Client: The target is the protein component of bacterial ribonuclease P: MPLVVPKEEKNSPFPTKSVLSRRYSLKSTLLWGKLLSTGARIRKGPYTIIFIPHQEFNIGFIVPKRFFAKAHTRNRVKRLLREASASLMSHYRELPKAAIIVKYGNKQKSPPSLNSAIDLLKPLFLEVKNSNSAIVQPQEEQGKR

The starting design is a 77-residue minibinder: DEEDEEEERRKRELKKKLKRWKKELLNAPKATKKARKKIIPLFKTMNIMTDDADLKELPELERDFKEMFEEIKERLQ

Backbone model:
């Protein structure tokens, strides 16, 4: 289920794309601090996800100035990461109960494509979800087939 | 473009305030070594949060940061 779909004008020729609702933005200073100091870190390619268990879904983004000196480039990358994350979250029945930071940077200083961001972030988001729901999974599969 | 430029300007303004507030706390009478170990990473976090925020979120974020600043300032008197 998409988190938020932007309202489109009545006569727009463009399809609506998934957008993360601002209600899910990571806003707590204490939670940001806890994530940065003690969060679990998982990596794939230029992406790092930092996360901790949390009673609801919160998400924030880091695009380091070290890799992207120009503000407009950093903002474009951040918007793209939001779009990729929204696309991935639209496939979940339930959002992960986690506070999450998505960090992007590489030495080549190149923005990702939307499709590459989705492909590389997908297993990382799955790992976050599986970590938060491990206690509800049975320890073993029934042997019958 | 114009919205990105305005957002960046607002973020720069907030970061200037954060730099001034941090300096004021570090110069406070009770800014012990223990207090400094908490203040410095807190303000680094606030800078990161400022960079992540949307233009619409910045006023609320500034209010939250100001409240935290004033509370710490009072304790360091």

Where do they meet?

Consultant: Every structure and binding outcome here is computed rather than measured. Binder helix 1 faces a basic stretch around target R74 and R79. Helix 2 lies against target T29, W32 and the strand carrying F61 and I62, while helix 3 reaches target S25 and T29.

Client: Rank D4A against the starting design: which binds more strongly?

Consultant: The starting design, by a wide predicted margin. Binder D4, in helix 1, forms a salt bridge with target R79, whereas alanine only grazes target N75. Binder E57 also loses its hydrogen bond to target S25. This position probably needs a polar group suited to basic surroundings.

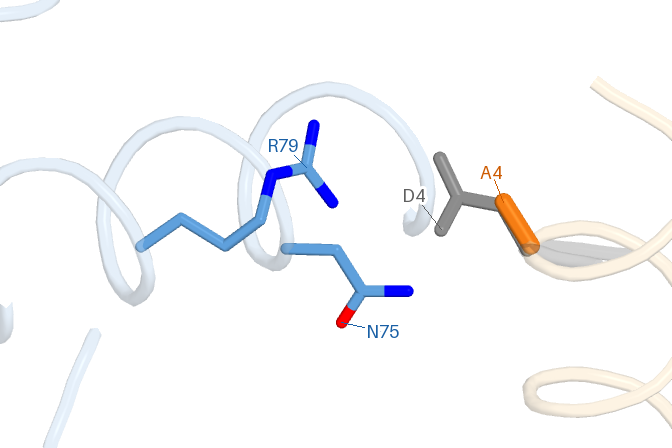
D4A near target N75 and R79, with the old side chain gray, the new one orange and target residues blue. Dashes in these pictures mark polar contacts in a single prediction; the discussion ignores those that don't recur across predictions.

Client: Would E57R/F65Y be a step backward?

Consultant: Yes, predicted binding worsens. In helix 3, binder R57 trades glutamate's hydrogen bond to target S25 for packing against target K27 and a bond to its backbone. Y65, like phenylalanine, only brushes target T29. Binder D54 loses its salt bridge to target R82, which may contribute, but neither mutation can be blamed individually.

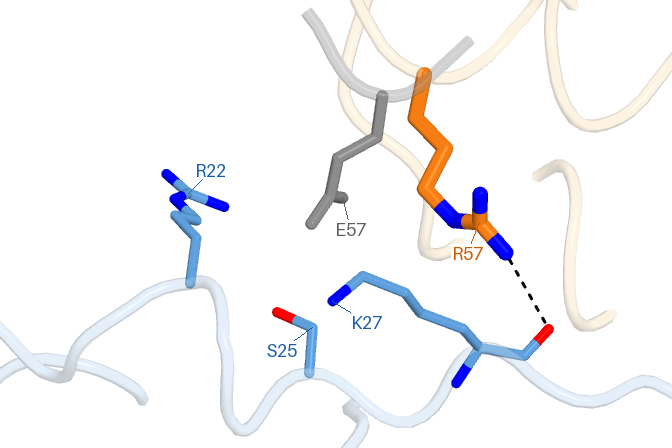
E57R with target R22, S25 and K27.

Client: Say what E7K/E8L does to the interaction.

Consultant: It loosens it greatly in the prediction. In helix 1, binder E7 lightly touches target N75, while E8 rests against target A71 and pairs with R74. The mutant cannot be placed reliably, so its contacts are unknown. Removing two acids and adding a lysine plausibly suits this basic surface poorly.

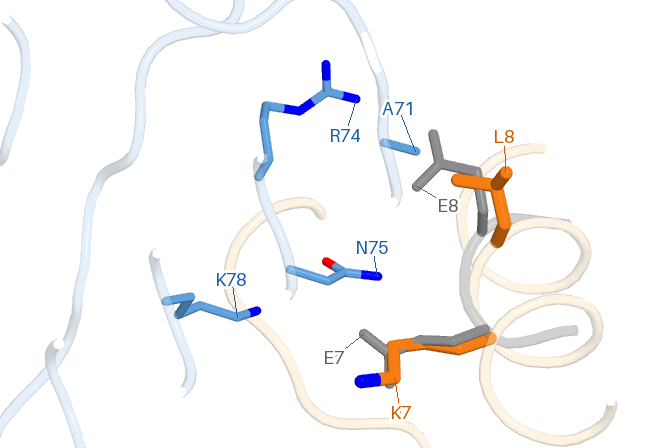
E7K/E8L laid onto the earlier design's pose, with target A71, R74, N75 and K78.

Client: Any binding penalty from I48V/D51W?

Consultant: Yes, a heavy predicted penalty. In helix 2, binder I48 sits against target W32 and I62, and D51 makes a backbone hydrogen bond with target K78. No dependable arrangement emerges for the mutant. Valine shortens a hydrophobic side chain and tryptophan replaces an acid with bulk; either could be responsible.

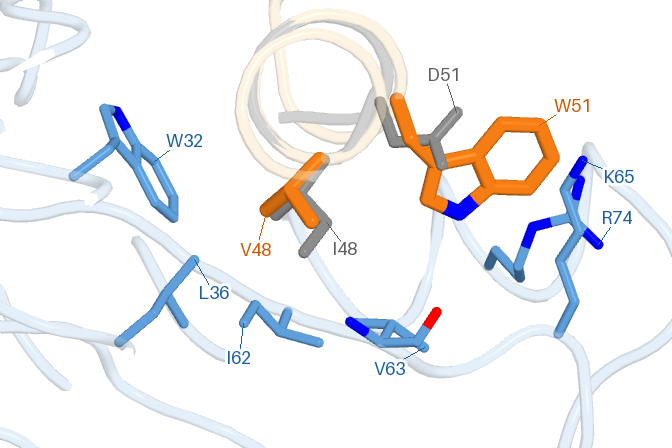
I48V/D51W laid onto the earlier design's pose, with target W32, L36, I62, V63, K65 and R74.

Client: How does I48W rank against the running best?

Consultant: The running best, still the starting design, is predicted to bind more strongly. Binder W48 keeps isoleucine's contacts with target W32 and I62 and adds L36, but binder E57 loses its bond to target S25. The large ring may shift how the helices sit, despite touching more of the target.

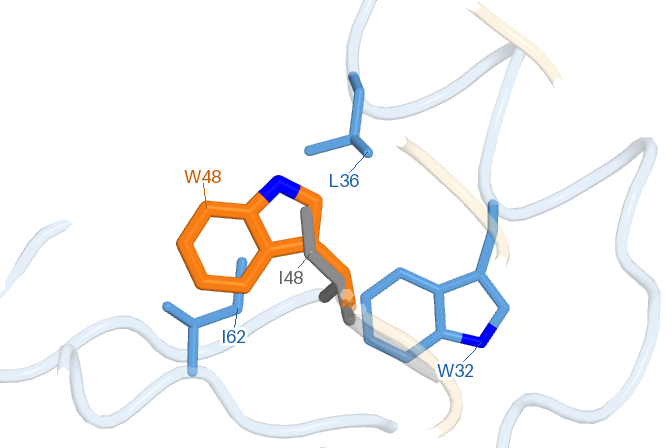
I48W with target W32, L36 and I62.

Client: Would D52N set this binder back?

Consultant: No, it is a large predicted step forward and becomes the running best. Binder D52, in helix 2, contacts target W32, G60 and F61, bonding to the F61 backbone. N52 instead lies against target I62 and bonds to the V63 backbone, keeping the backbone bond with K78 but not R82.

Unlike aspartate, an amide can both donate and accept hydrogen bonds, and it is easier to bury, which probably suits this strand. Nearby, binder T45 and M46 gain contacts with target G33 and T29, respectively, though binder I48 leaves target W32.

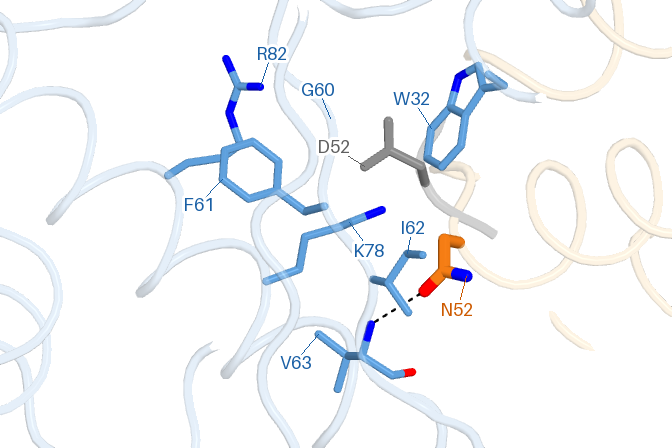
D52N with target W32, G60, F61, I62, V63, K78 and R82.

Client: What does M49Y/D54T do to the interaction?

Consultant: It sharply loosens the modelled interaction. Binder M49, in helix 2, nestles against target T29 and W32, while D54, in the following loop, now forms salt bridges with target R22 and K78. The mutant's placement is uncertain. A rigid ring may fit worse than flexible methionine, and threonine cannot supply the charge, but those effects aren't separated.

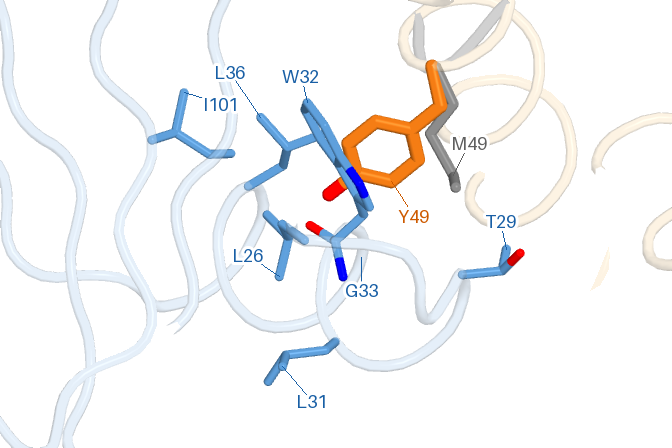
M49Y laid onto the earlier design's pose, with target L26, T29, L31, W32, G33, L36 and I101.

Client: Does D4K carry a binding penalty?

Consultant: Yes, a severe one is predicted. In the running best, binder D4 touches target A71 and H72 and hydrogen-bonds to N75. With lysine there is no trustworthy bound structure. Repulsion from this basic target helix is a reasonable inference.

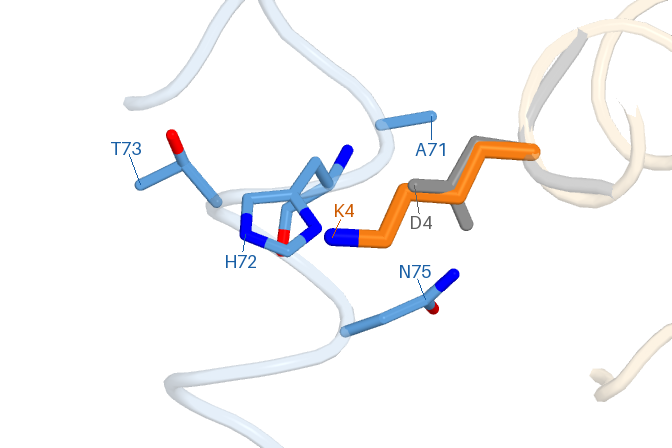
D4K laid onto the earlier design's pose, with target A71, H72, T73 and N75.

Client: Which binds more strongly, K16R or the running best?

Consultant: Neither; their predictions look equivalent, so K16 stays. This helix 1 position makes no consistent target contact with either side chain, and the mutation preserves its charge.

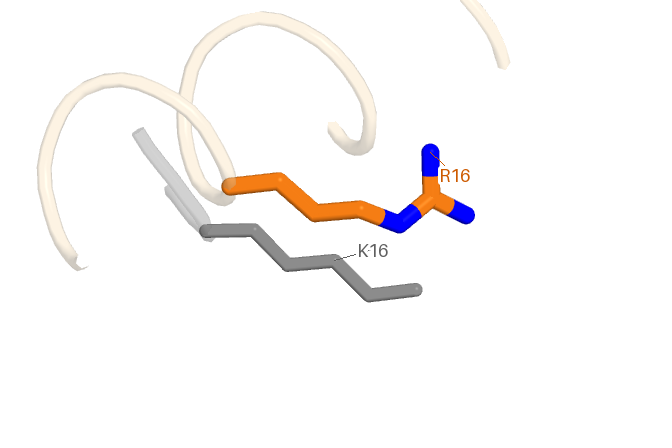
K16R, with no target residue close enough to be drawn.

Client: Would N27S/M49Q be a step backward?

Consultant: Yes, binding is expected to worsen. Binder position 27, in helix 1, has no lasting target contact either way. Q49 retains methionine's packing against target T29 and W32 and adds hydrogen bonds to T29 and the K27 backbone. However, binder M46 and F65 lose their packing with target T29, and binder M68 with target L30. The added bonds apparently don't make up for that.

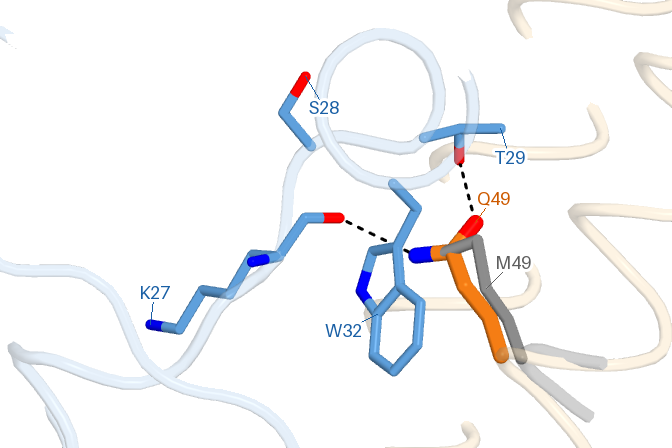
M49Q with target K27, S28, T29 and W32.

Client: Say how M49W/E57N affects the interaction.

Consultant: It loosens it substantially, by prediction. Binder M49 lies against target T29 and W32, whereas E57 only skims target S25. The mutant has no convincing placement. Crowding by tryptophan would agree with the tyrosine mutant, but both carry a second mutation.

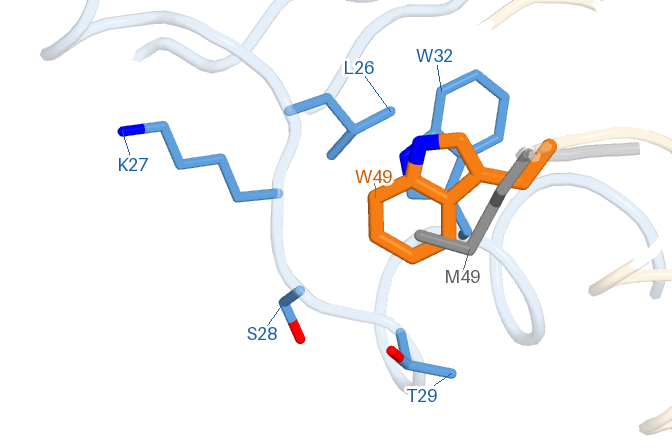
M49W with target L26, K27, S28, T29 and W32.

Client: Any penalty from L61N/D64Q?

Consultant: None; it's a predicted bonus, and both mutations join D52N in the running best. Neither original helix 3 residue holds a steady target contact, nor does N61. Binder Q64, however, settles against target S28 and T29, hydrogen-bonding to the K27 and T29 backbones and the T29 side chain. Binder K56 also gains packing with target R22. Glutamine's longer reach is a plausible explanation, although L61N may contribute.

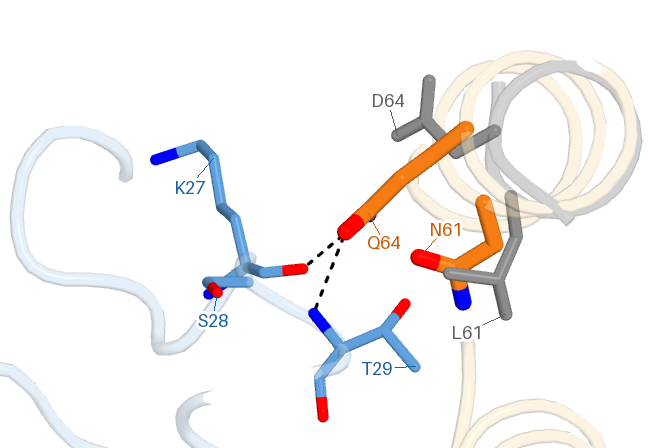
L61N/D64Q with target K27, S28 and T29.

Client: Rank K11S/Q64E against that running best.

Consultant: Predicted binding is about equal, so neither mutation is kept. Binder position 11, in helix 1, has no stable contact before or after. E64 keeps the hydrogen bonds to target T29 but loses glutamine's packing and its bond to the target K27 backbone. Binder K56 and E57 also disengage from target R22, removing both a repulsion and a salt bridge. Reaching target T29 may matter more than having an amide.

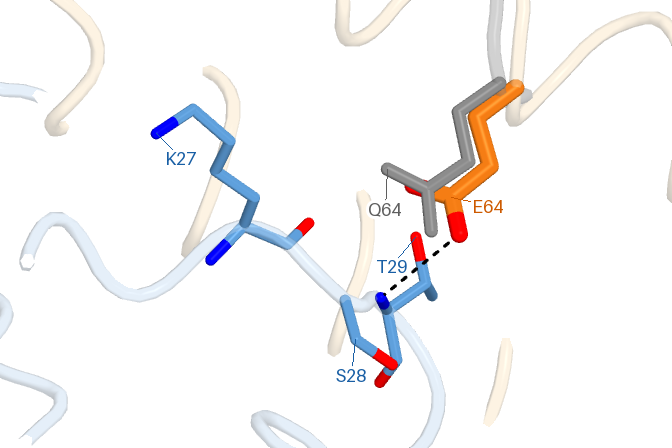
Q64E with target K27, S28 and T29.

Client: Is T45M a step backward?

Consultant: Yes, computed binding worsens greatly. Binder T45, in helix 2, fits against target W32 and G33. Methionine extends to target T29 and L36 as well, but binder M46, Q64 and F65 all lose their packing with T29. The longer side chain may wedge its neighbours away.

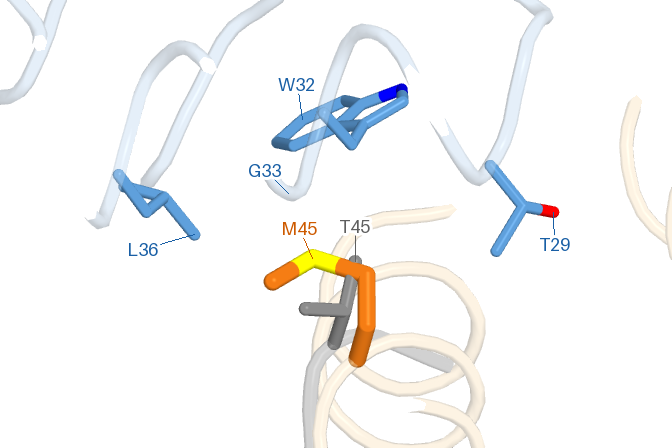
T45M with target T29, W32, G33 and L36.

Client: What does D4S/F65Q do to the interaction?

Consultant: Nothing notable; the predicted interaction holds, and the running best is unchanged. Binder S4 keeps aspartate's contact with target H72 but loses the bond to N75. Q65 only grazes target T29, where phenylalanine packs. Binder D54 and E57 lose salt bridges to target R22, while D54 gains one to target K78. An acid at binder position 4 thus seems dispensable here; a small polar residue may suffice.

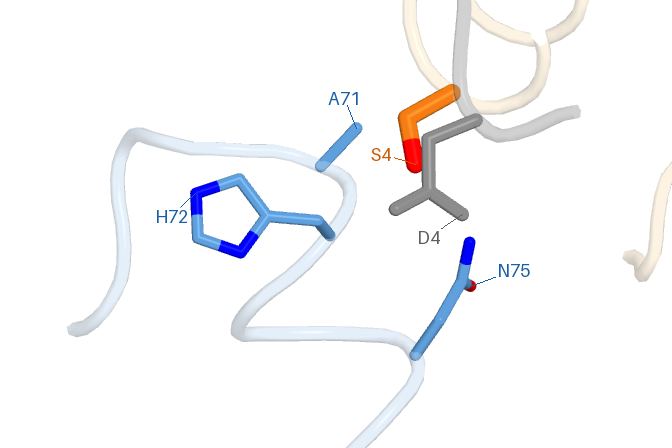
D4S with target A71, H72 and N75.

Client: Any binding penalty from N52L?

Consultant: Yes, a large predicted one, so N52 stays. Leucine keeps the contact with target I62 and the backbone bond with K78, and adds W32, but its side chain cannot hydrogen-bond to the V63 backbone. Binder D4, I48 and D51 also lose their respective interactions with target N75, I62 and K65. Removing aspartate's charge seems insufficient without the amide's hydrogen bonding.

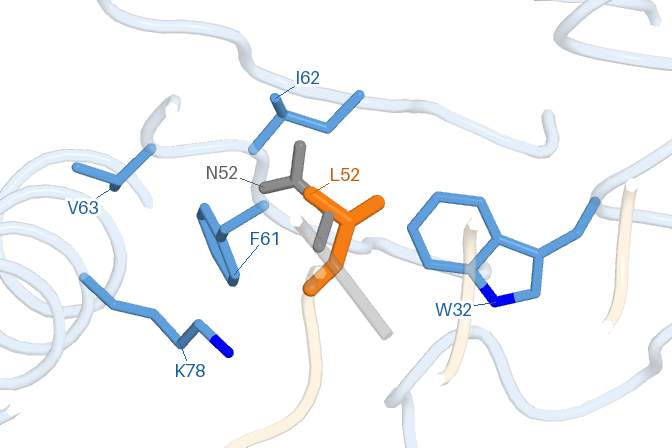
N52L with target W32, F61, I62, V63 and K78.

Client: Which design is best overall?

Consultant: D52N/L61N/D64Q, which has a confidently modelled interface and is predicted to bind far better than the start: DEEDEEEERRKRELKKKLKRWKKELLNAPKATKKARKKIIPLFKTMNIMTDNADLKELPENERQFKEMFEEIKERLQ

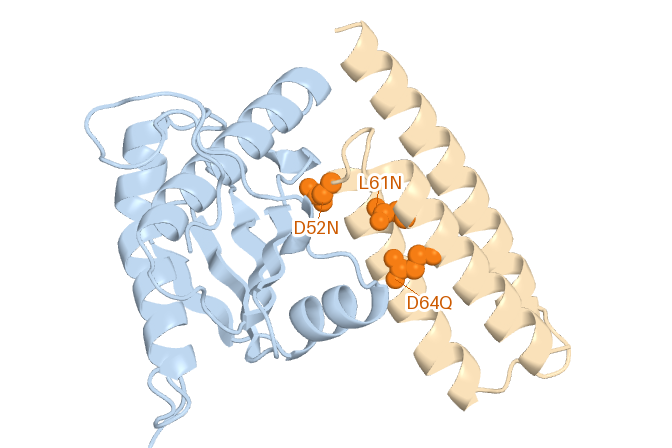
The final complex, with the target pale blue, the binder pale orange and side chains that differ from the start as orange spheres.

Client: What does this target want from a binder?

Consultant: The predictions favor asparagine at binder position 52, bonding to the target's strand backbone, over aspartate or leucine. Around target T29, W32 and I62, they favor compact T45 and aliphatic I48 and M49 on the binder. At binder position 64, they favor a polar side chain long enough to reach target T29, either glutamine or glutamate, seen only alongside N61.

Facing the target's basic surface, they favor aspartate or possibly serine at binder position 4, and keeping the acids E7, E8, D51 and D54, though evidence for those four comes from paired mutations. They argue against added positive charge at the start of helix 1, alanine at 4, extra bulk at 45, 48 and probably 49, and new contacts that cost neighbouring residues their packing.